Designing a minibinder against a Lamiales PHD-type domain-containing protein

A site that mixes greasy side chains, charged groups and backbone amides poses a chemical problem: a binder must cover the nonpolar surface without leaving buried polar groups short of partners. Here that site belonged to a PHD-type domain-containing protein from Lamiales, possibly a single domain of it, and the binder was a 76-residue minibinder. All structures and outcomes below were computed, so they are plausible predictions that no measurement has checked.

Target sequence: METQQCNVCRSADAVALHNLHHRGALAFLCSACVLRRHPGKFCPLCFEAYDDATTTANTRPSAHSRITCHRCTAVVHSACLPSSVRPSSTTLRYLCPQCSHPSSSPVVDSKSDDGRPVVFTRDLAKQIFCAAKIVSVIMHKAAAAARADAEQKAGEAIAAKKKAKQAIERASYVMANEQARAIANQQEEDDSDIDDE

Starting binder: MKVKIRPYREDGELLLDIRYIDEDGKERRVIAVLKKKSDDSAVVPFLEKIRSSAYNEITEAIAKWLVDNWDDIEIE

Predicted complex (target, then binder):
């Protein structure tokens, strides 16, 4: 069996790959790529996923509980910020870890060195769990959308079949009328031929 | 998805016996070694071996278990 790679960053060393729809097809993404592509779905300081599939992601619309990154859509718990980065008077200046350090990853990837195993840490487990929860929501929504689309197409096919059947019935009716007319015309010709006799 | 995780000790290491049912209805088993970040020379080859259409759920269950039980896992 071949080793799977992240379809975005090409890493073969990721501890976990998540299967999700990416660019219209199923793909495998490492936890880092899942999280990087979904800022605002989790706190990048504690890696707790928000219940963002609902409006309860902003459950009590309180600026005191969550702070949005000035440059991207990342959202952090205000309680997770160190006291040295207190945004009470300048919240427009907050930059999330990713925007502050664009070259760094929000997920600590474990290393595999020449067949050596990946070592689990608490932070890695939290990040994998966070990514898994986000993927679960994405895949659930995709499945629901696919079912709705299939139901719509089935209904369209049924309607089209019904219309085709009705058209065939109308055509058959027209053909029967044309046959009856042709028979009537033939009977008039037969009467005319008899008169010649 | 049914995932069963049982920690156990062997030769001074803490291990996870991870069992899950694949899409064919067969029980699969993966053994993982847990290490805290103090010595990273240990062998932990397990997530690459999960071959299931439900592996997202399996991965989620393993990660959740690790997060929920991390403080209770004895390392010394």
């Amino acid at each position: 069996m071949e080793t799977q790679q992240c379809n975005v960053c090409r890493s073969a060393d990721a501890v976990a790959l998540h299967n999700l729809h990416h660019r219209g097809a199923l793909a495998f993404l490492c936890s880092a790529c899942v999280l990087r592509r979904h800022p605002g779905k989790f706190c990048p300081l504690c890696f707790e996923a928000y219940d963002d599939a609902t409006t309860t992601a902003n459950t009590r619309p309180s600026a005191h509980s969550r702070i949005t990154c000035h440059r991207c859509t990342a959202v952090v718990h205000s309680a997770c910020l160190p006291s040295s980065v207190r945004p009470s008077s300048t919240t427009l200046r907050y930059l999330c870890p990713q925007c502050s350090h664009p070259s760094s990853s929000p997920v600590v990837d474990s290393k595999s060195d020449d067949g050596r195993p990946v070592v689990f840490t608490r932070d890695l487990a939290k990040q994998i769990f966070c990514a898994a929860k986000i993927v679960s929501v994405i895949m659930h929504k995709a499945a629901a959308a696919a079912r709705a689309d299939a139901e719509q197409k089935a209904g369209e096919a049924i309607a089209a079949k019904k219309k085709a059947k009705q058209a065939i019935e109308r055509a058959s009716y027209v053909m029967a009328n044309e046959q009856a007319r042709a028979i009537a015309n033939q009977q008039e010709e037969d009467d005319s031929d008899i008169d010649d006799e | 998805m049914k995932v069963k995780i049982r920690p156990y000790r062997e030769d001074g290491e803490l291990l996870l016996d991870i069992r899950y049912i694949d899409e064919d209805g067969k029980e699969r088993r993966v053994i993982a070694v847990l290490k805290k970040k103090s010595d990273d020379s240990a062998v932990v080859p397990f997530l690459e071996k999960i071959r299931s259409s439900a592996y997202n759920e399996i991965t989620e269950a393993i990660a959740k278990w690790l997060v929920d039980n991390w403080d209770d896992i004895e390392i010394e």

In the starting model, the binder's helix lay against target residues including F120, I128 and F129, while its fourth strand touched target P117. Each variant was made from the incumbent, the best design up to that point, and compared with it.

1. A42K/R51I/L66S, compared with the starting design, produced far looser predicted binding. Binder A42, on the fourth strand, had grazed target P117 and V119, loop residue R51 had touched target M1, and helix residue L66 had rested on target F120. The variant could not be placed reliably. Serine may have removed useful nonpolar packing, but its effect was not isolated.

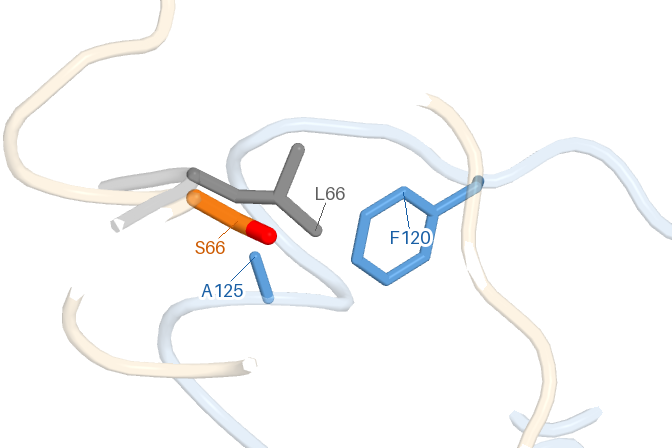
Binder L66S beside target F120 and A125, with the old side chain gray, the new one orange and target residues blue. Only one of the repeated predictions is pictured each time, with dashes for its possible hydrogen bonds; the text follows the consensus of the predictions, so the two can differ.

2. The next model carried K37F/F46K/R51V, which appeared to impair binding severely. Binder K37, on the third strand, had made no lasting contact, F46 on the fourth had brushed target F120, and R51 had touched target M1. No dependable complex emerged, and these sparse contacts did not explain so large a loss.

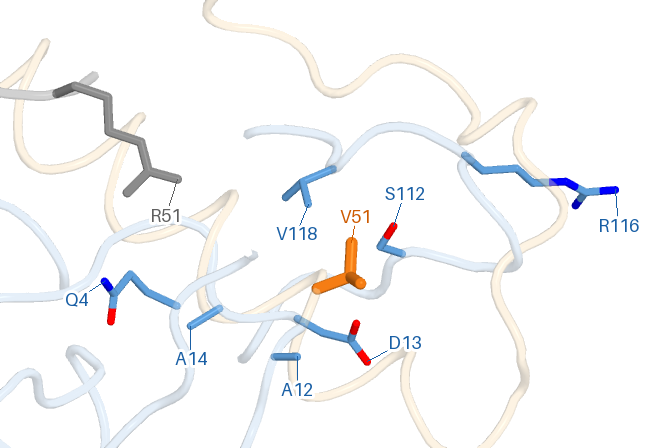
Binder R51V, laid onto the earlier design's pose, near target Q4, A12, D13 and R116.

3. Against the incumbent, A42M/K64L/L66K was predicted to make a much poorer binder. The substitutions replaced the lightly engaged A42 and the helix residues lying on target F129 and F120, leaving the binding geometry uncertain. Putting charged lysine beside target F120 was a plausible cause, though not a proven one.

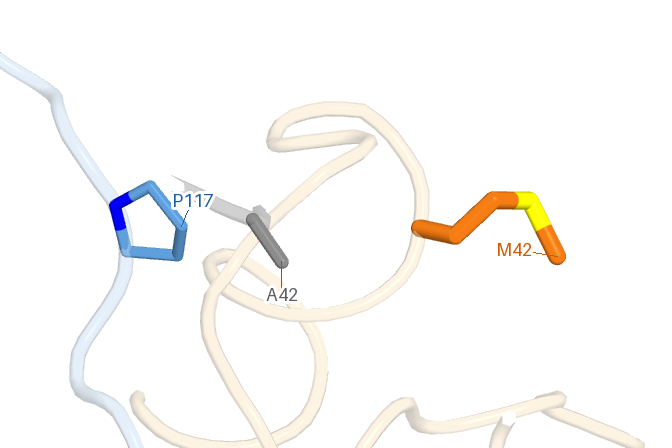
Binder A42M, laid onto the earlier design's pose, near target P117.

4. With A63L, the binder's engagement was expected to be greatly impaired. The alanine's methyl group had sat between the binder helix and target I128 and F129, and with leucine no convincing arrangement was found. Since nothing else changed, the likeliest reading was that this spot had too little room for a larger side chain.

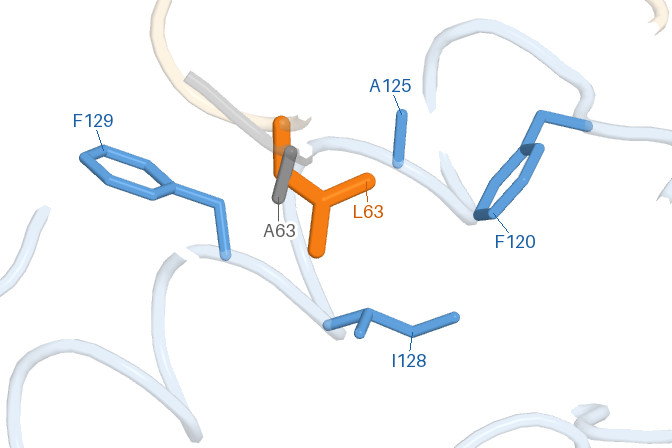
Binder A63L among target F120, A125, I128 and F129.

5. The E48R variant showed better predicted binding and became the incumbent. Glutamate in this binder loop had lacked a steady partner, whereas arginine lay against target V15 and hydrogen-bonded to the backbone of target Q4, A12 and A14. Arginine can donate hydrogen bonds to carbonyls, which probably helped. The binder also shifted, bringing its L47 onto target F120 and pairing the backbones of its A42 and V44 with target F120 and V118, respectively.

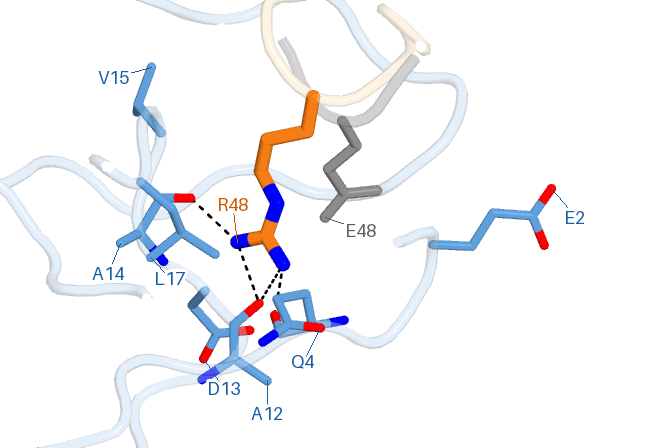
Binder E48R near target Q4, A12, A14 and V15.

6. N56S/V67W merited a look because it sharply weakened modelled binding. On the binder helix, serine hydrogen-bonded to the backbone of target L17, where asparagine had engaged target N19. Tryptophan kept valine's contact with target K126 but exchanged target A125 for R122, and binder T59 gained target A16. The large ring may have fitted poorly, although either substitution could have been responsible.

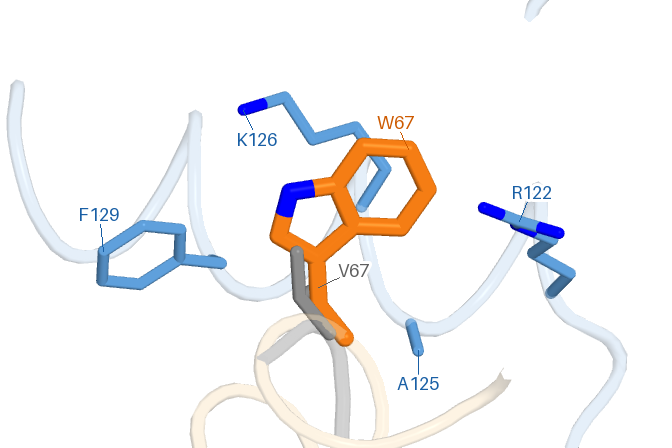
Binder V67W near target R122, A125, K126 and F129.

7. K64R/W70F/D71I, set against the incumbent, produced much looser computed binding. Along the binder helix, K64 had touched target F129, W70 had covered target F120, T121 and R122, and D71 had formed a salt bridge with that arginine. The variant had no trustworthy placement. Shrinking the ring while removing the negative charge may have released this end of the helix.

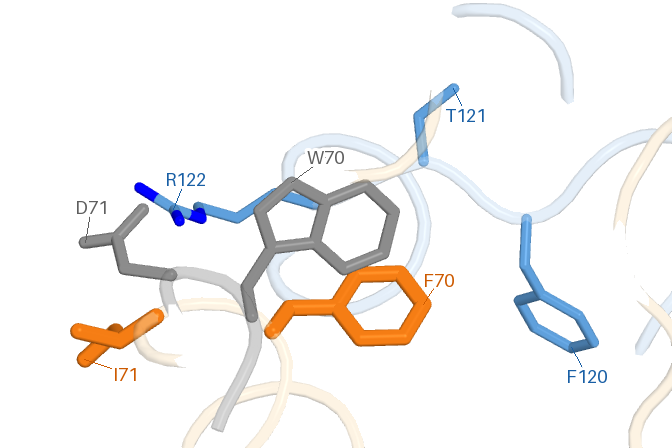
Binder W70F/D71I beside target F120, T121 and R122.

8. Modelled next was V43H/L47M/Y55R, which appeared to leave binding about the same, so the incumbent stayed. Binder H43 only skimmed target P117, M47 moved from target F120 to A16 and I128, and R55 traded a hydrogen bond to the target L17 backbone for bonds to target Q4 and N19. The binder shifted and lost its strand pairing, so gains and losses may have cancelled.

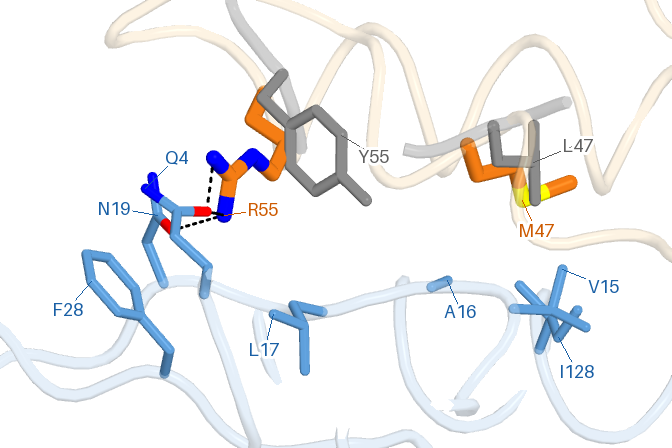
Binder L47M/Y55R near target Q4, A16, L17, N19 and I128.

9. Relative to the incumbent, K49N/T59H/A63I was predicted to leave a far poorer binder. Binder K49, in a loop, had no regular partner, and helix residue T59 had only grazed target A16, H18 and I128. No reliable complex was obtained. Crowding at binder position 63, against target I128 and F129, would be consistent with A63L.

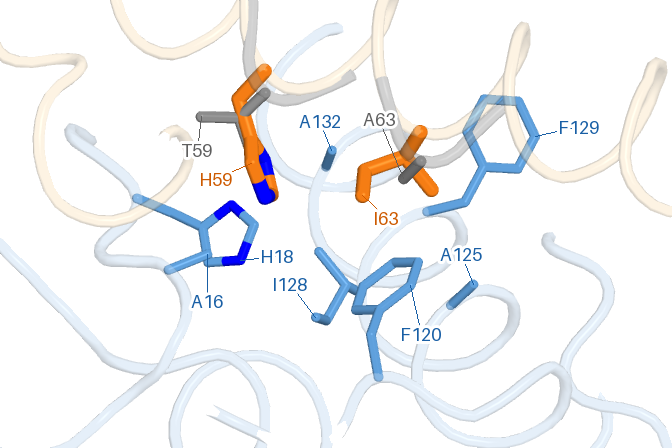
Binder T59H/A63I near target A16, H18, I128 and F129.

10. When the binder took on A42V/V43D/P45W, its predicted engagement was enhanced, and all three strand substitutions were carried forward with E48R. Binder V42 kept the backbone hydrogen bond to target F120, and D43 stayed on target P117. W45 lay against target R116 and P117, where proline had made only glancing contact. That broader surface may have helped, but no substitution was tested alone. The binder also moved, its N56 settling on target L17 and its L47 leaving target F120.

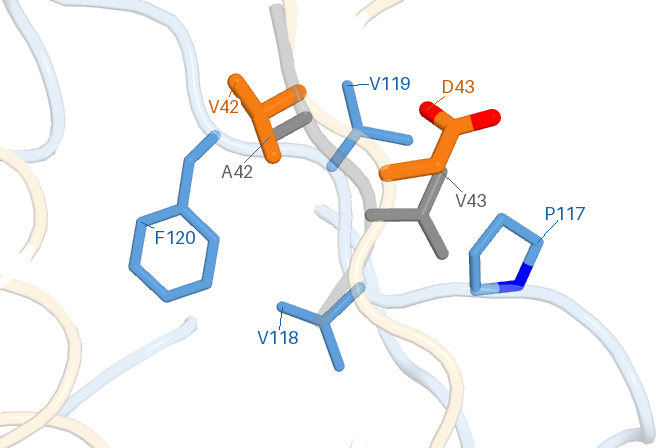
Binder A42V/V43D alongside target P117, V118, V119 and F120.

11. The N56V/A63I variant showed far poorer predicted binding. Valine lost asparagine's hydrogen bond to the target L17 backbone. Isoleucine added target F120 and F129 to alanine's contacts, yet binder W45, F46 and T59 lost target R116, V118 and V15, respectively. Extra bulk under the helix seemed to add local contact at the expense of the wider fit.

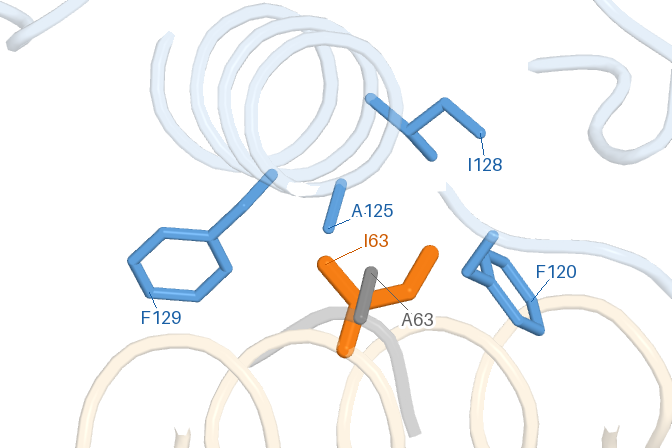
Binder A63I among target F120, A125, I128 and F129.

12. E60D deserved attention because it hardly moved predicted binding, and it was not kept. The shorter acid on the binder helix still touched target A132 but lost glutamate's hydrogen bond and packing with target H18. Those interactions apparently contributed little overall.

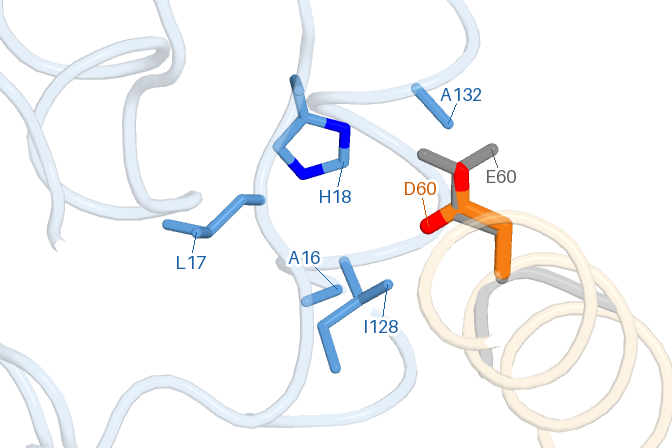
Binder E60D near target H18, I128 and A132.

13. E60Y/I62L, compared with the incumbent, produced roughly equivalent modelled binding and was set aside. Tyrosine stayed on target H18 and A132 but hydrogen-bonded to the target L17 backbone instead of H18. Leucine covered target F120 as isoleucine had. Binder Y55 gained target V15 and K111 while binder W45 lost target R116, perhaps an even trade.

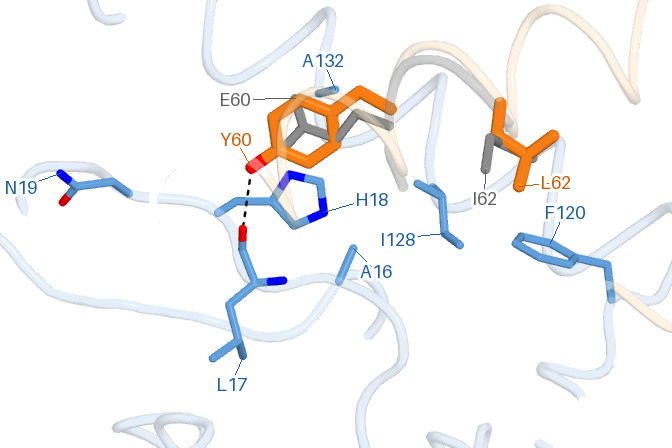
Binder E60Y/I62L near target L17, H18, F120 and A132.

14. The model of T59M/E60R appeared to enhance binding, and this variant became the incumbent. Binder T59 had touched target V15 and F120, whereas the longer, nonpolar methionine spanned target V15, A16 and V118. Arginine moved glutamate's hydrogen bond from target H18 to the L17 backbone and added packing on target I128. Tyrosine had reached the same backbone without a net gain, so improved packing was the likelier explanation, though neither substitution was isolated.

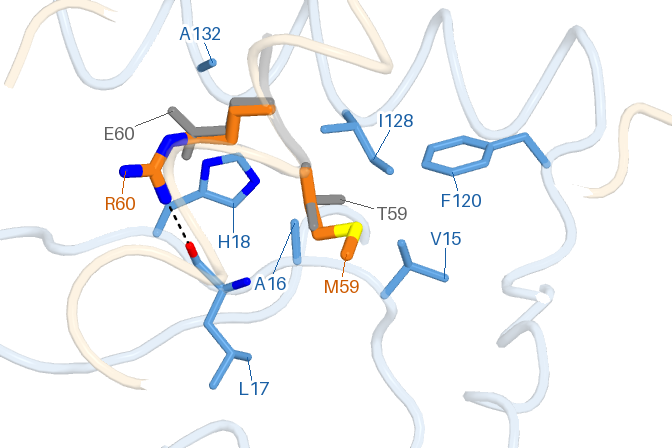
Binder T59M/E60R near target V15, A16, L17, H18 and I128.

15. Against the incumbent, F46D/L66R was predicted to give a much poorer binder. Aspartate gave up phenylalanine's contact with target V118, while arginine occupied leucine's place on target F120 and A125. The binder shifted, and although its R48 regained hydrogen bonds to the target backbone, the strand pairing was lost. Both substitutions introduced charge where nonpolar groups had met, a probable cost.

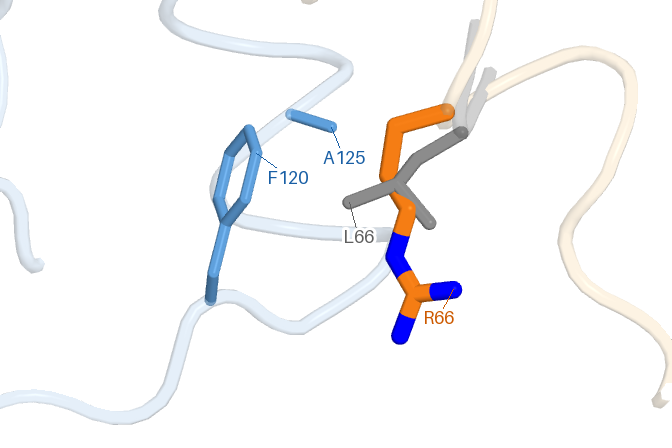
Binder L66R beside target F120 and A125.

16. With W45H/K64F, engagement was expected to be roughly preserved, and the incumbent stood. The smaller histidine kept target P117 but lost G115 and R116. Phenylalanine retained lysine's contact with target F129 and added A132, while binder L66 lost target A125. Added packing on the helix may have offset the losses.

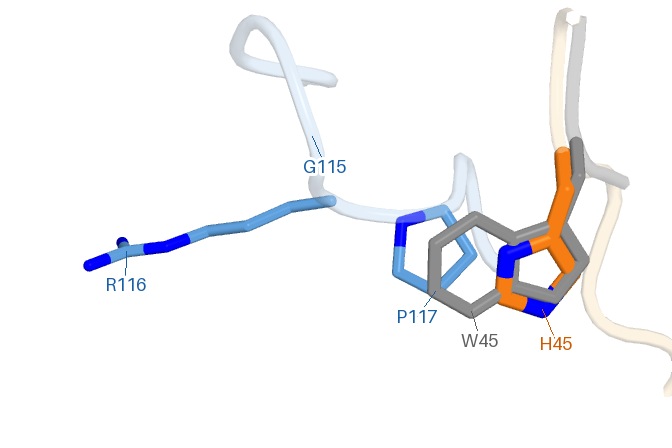
Binder W45H near target G115, R116 and P117.

The best design overall was variant 14, carrying A42V/V43D/P45W/E48R/T59M/E60R. It was predicted to bind far better than the starting design, with a confidently modelled interface.

Final binder: MKVKIRPYREDGELLLDIRYIDEDGKERRVIAVLKKKSDDSVDVWFLRKIRSSAYNEIMRAIAKWLVDNWDDIEIE

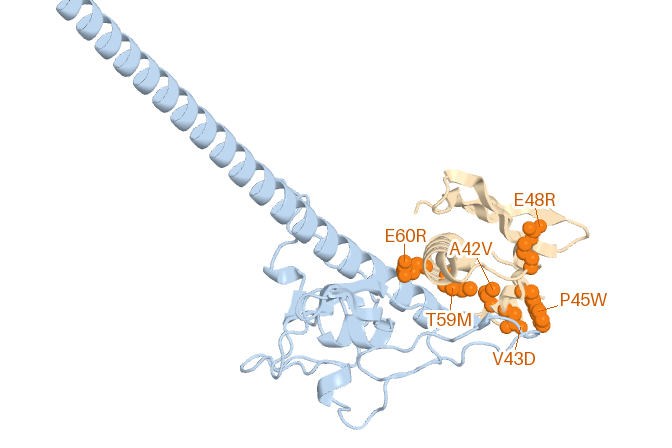
The whole final complex, with the target pale blue, the binder pale orange and side chains that differ from the start as orange spheres.

The predictions favored a binder that paired a strand with the target and laid a helix alongside. On the strand, binder V42 and V44 bonded through their backbones to target F120 and V118, while aromatic W45 and F46 covered target G115 through V118. On the helix, the favored side chains were largely nonpolar: binder M59 against target V15, A16 and V118, binder I62 and L66 on target F120, a small alanine at binder position 63 against target A125 and I128, and binder V67 on target A125, K126 and F129.

Around this core, the preferred design had binder N56 and R60 hydrogen-bonding to the target L17 backbone, and binder W70 and acidic D71 meeting target R122. Arginine at binder position 48 was the only substitution predicted to help on its own, although its contacts did not persist in the final model. Binder position 60 accepted varied side chains.

The predictions argued most clearly against extra bulk at binder position 63. On the weaker evidence of combined substitutions, they also disfavored polar or charged residues at binder position 66, charge at 46, and replacing binder N56, V67 or the W70 and D71 pair.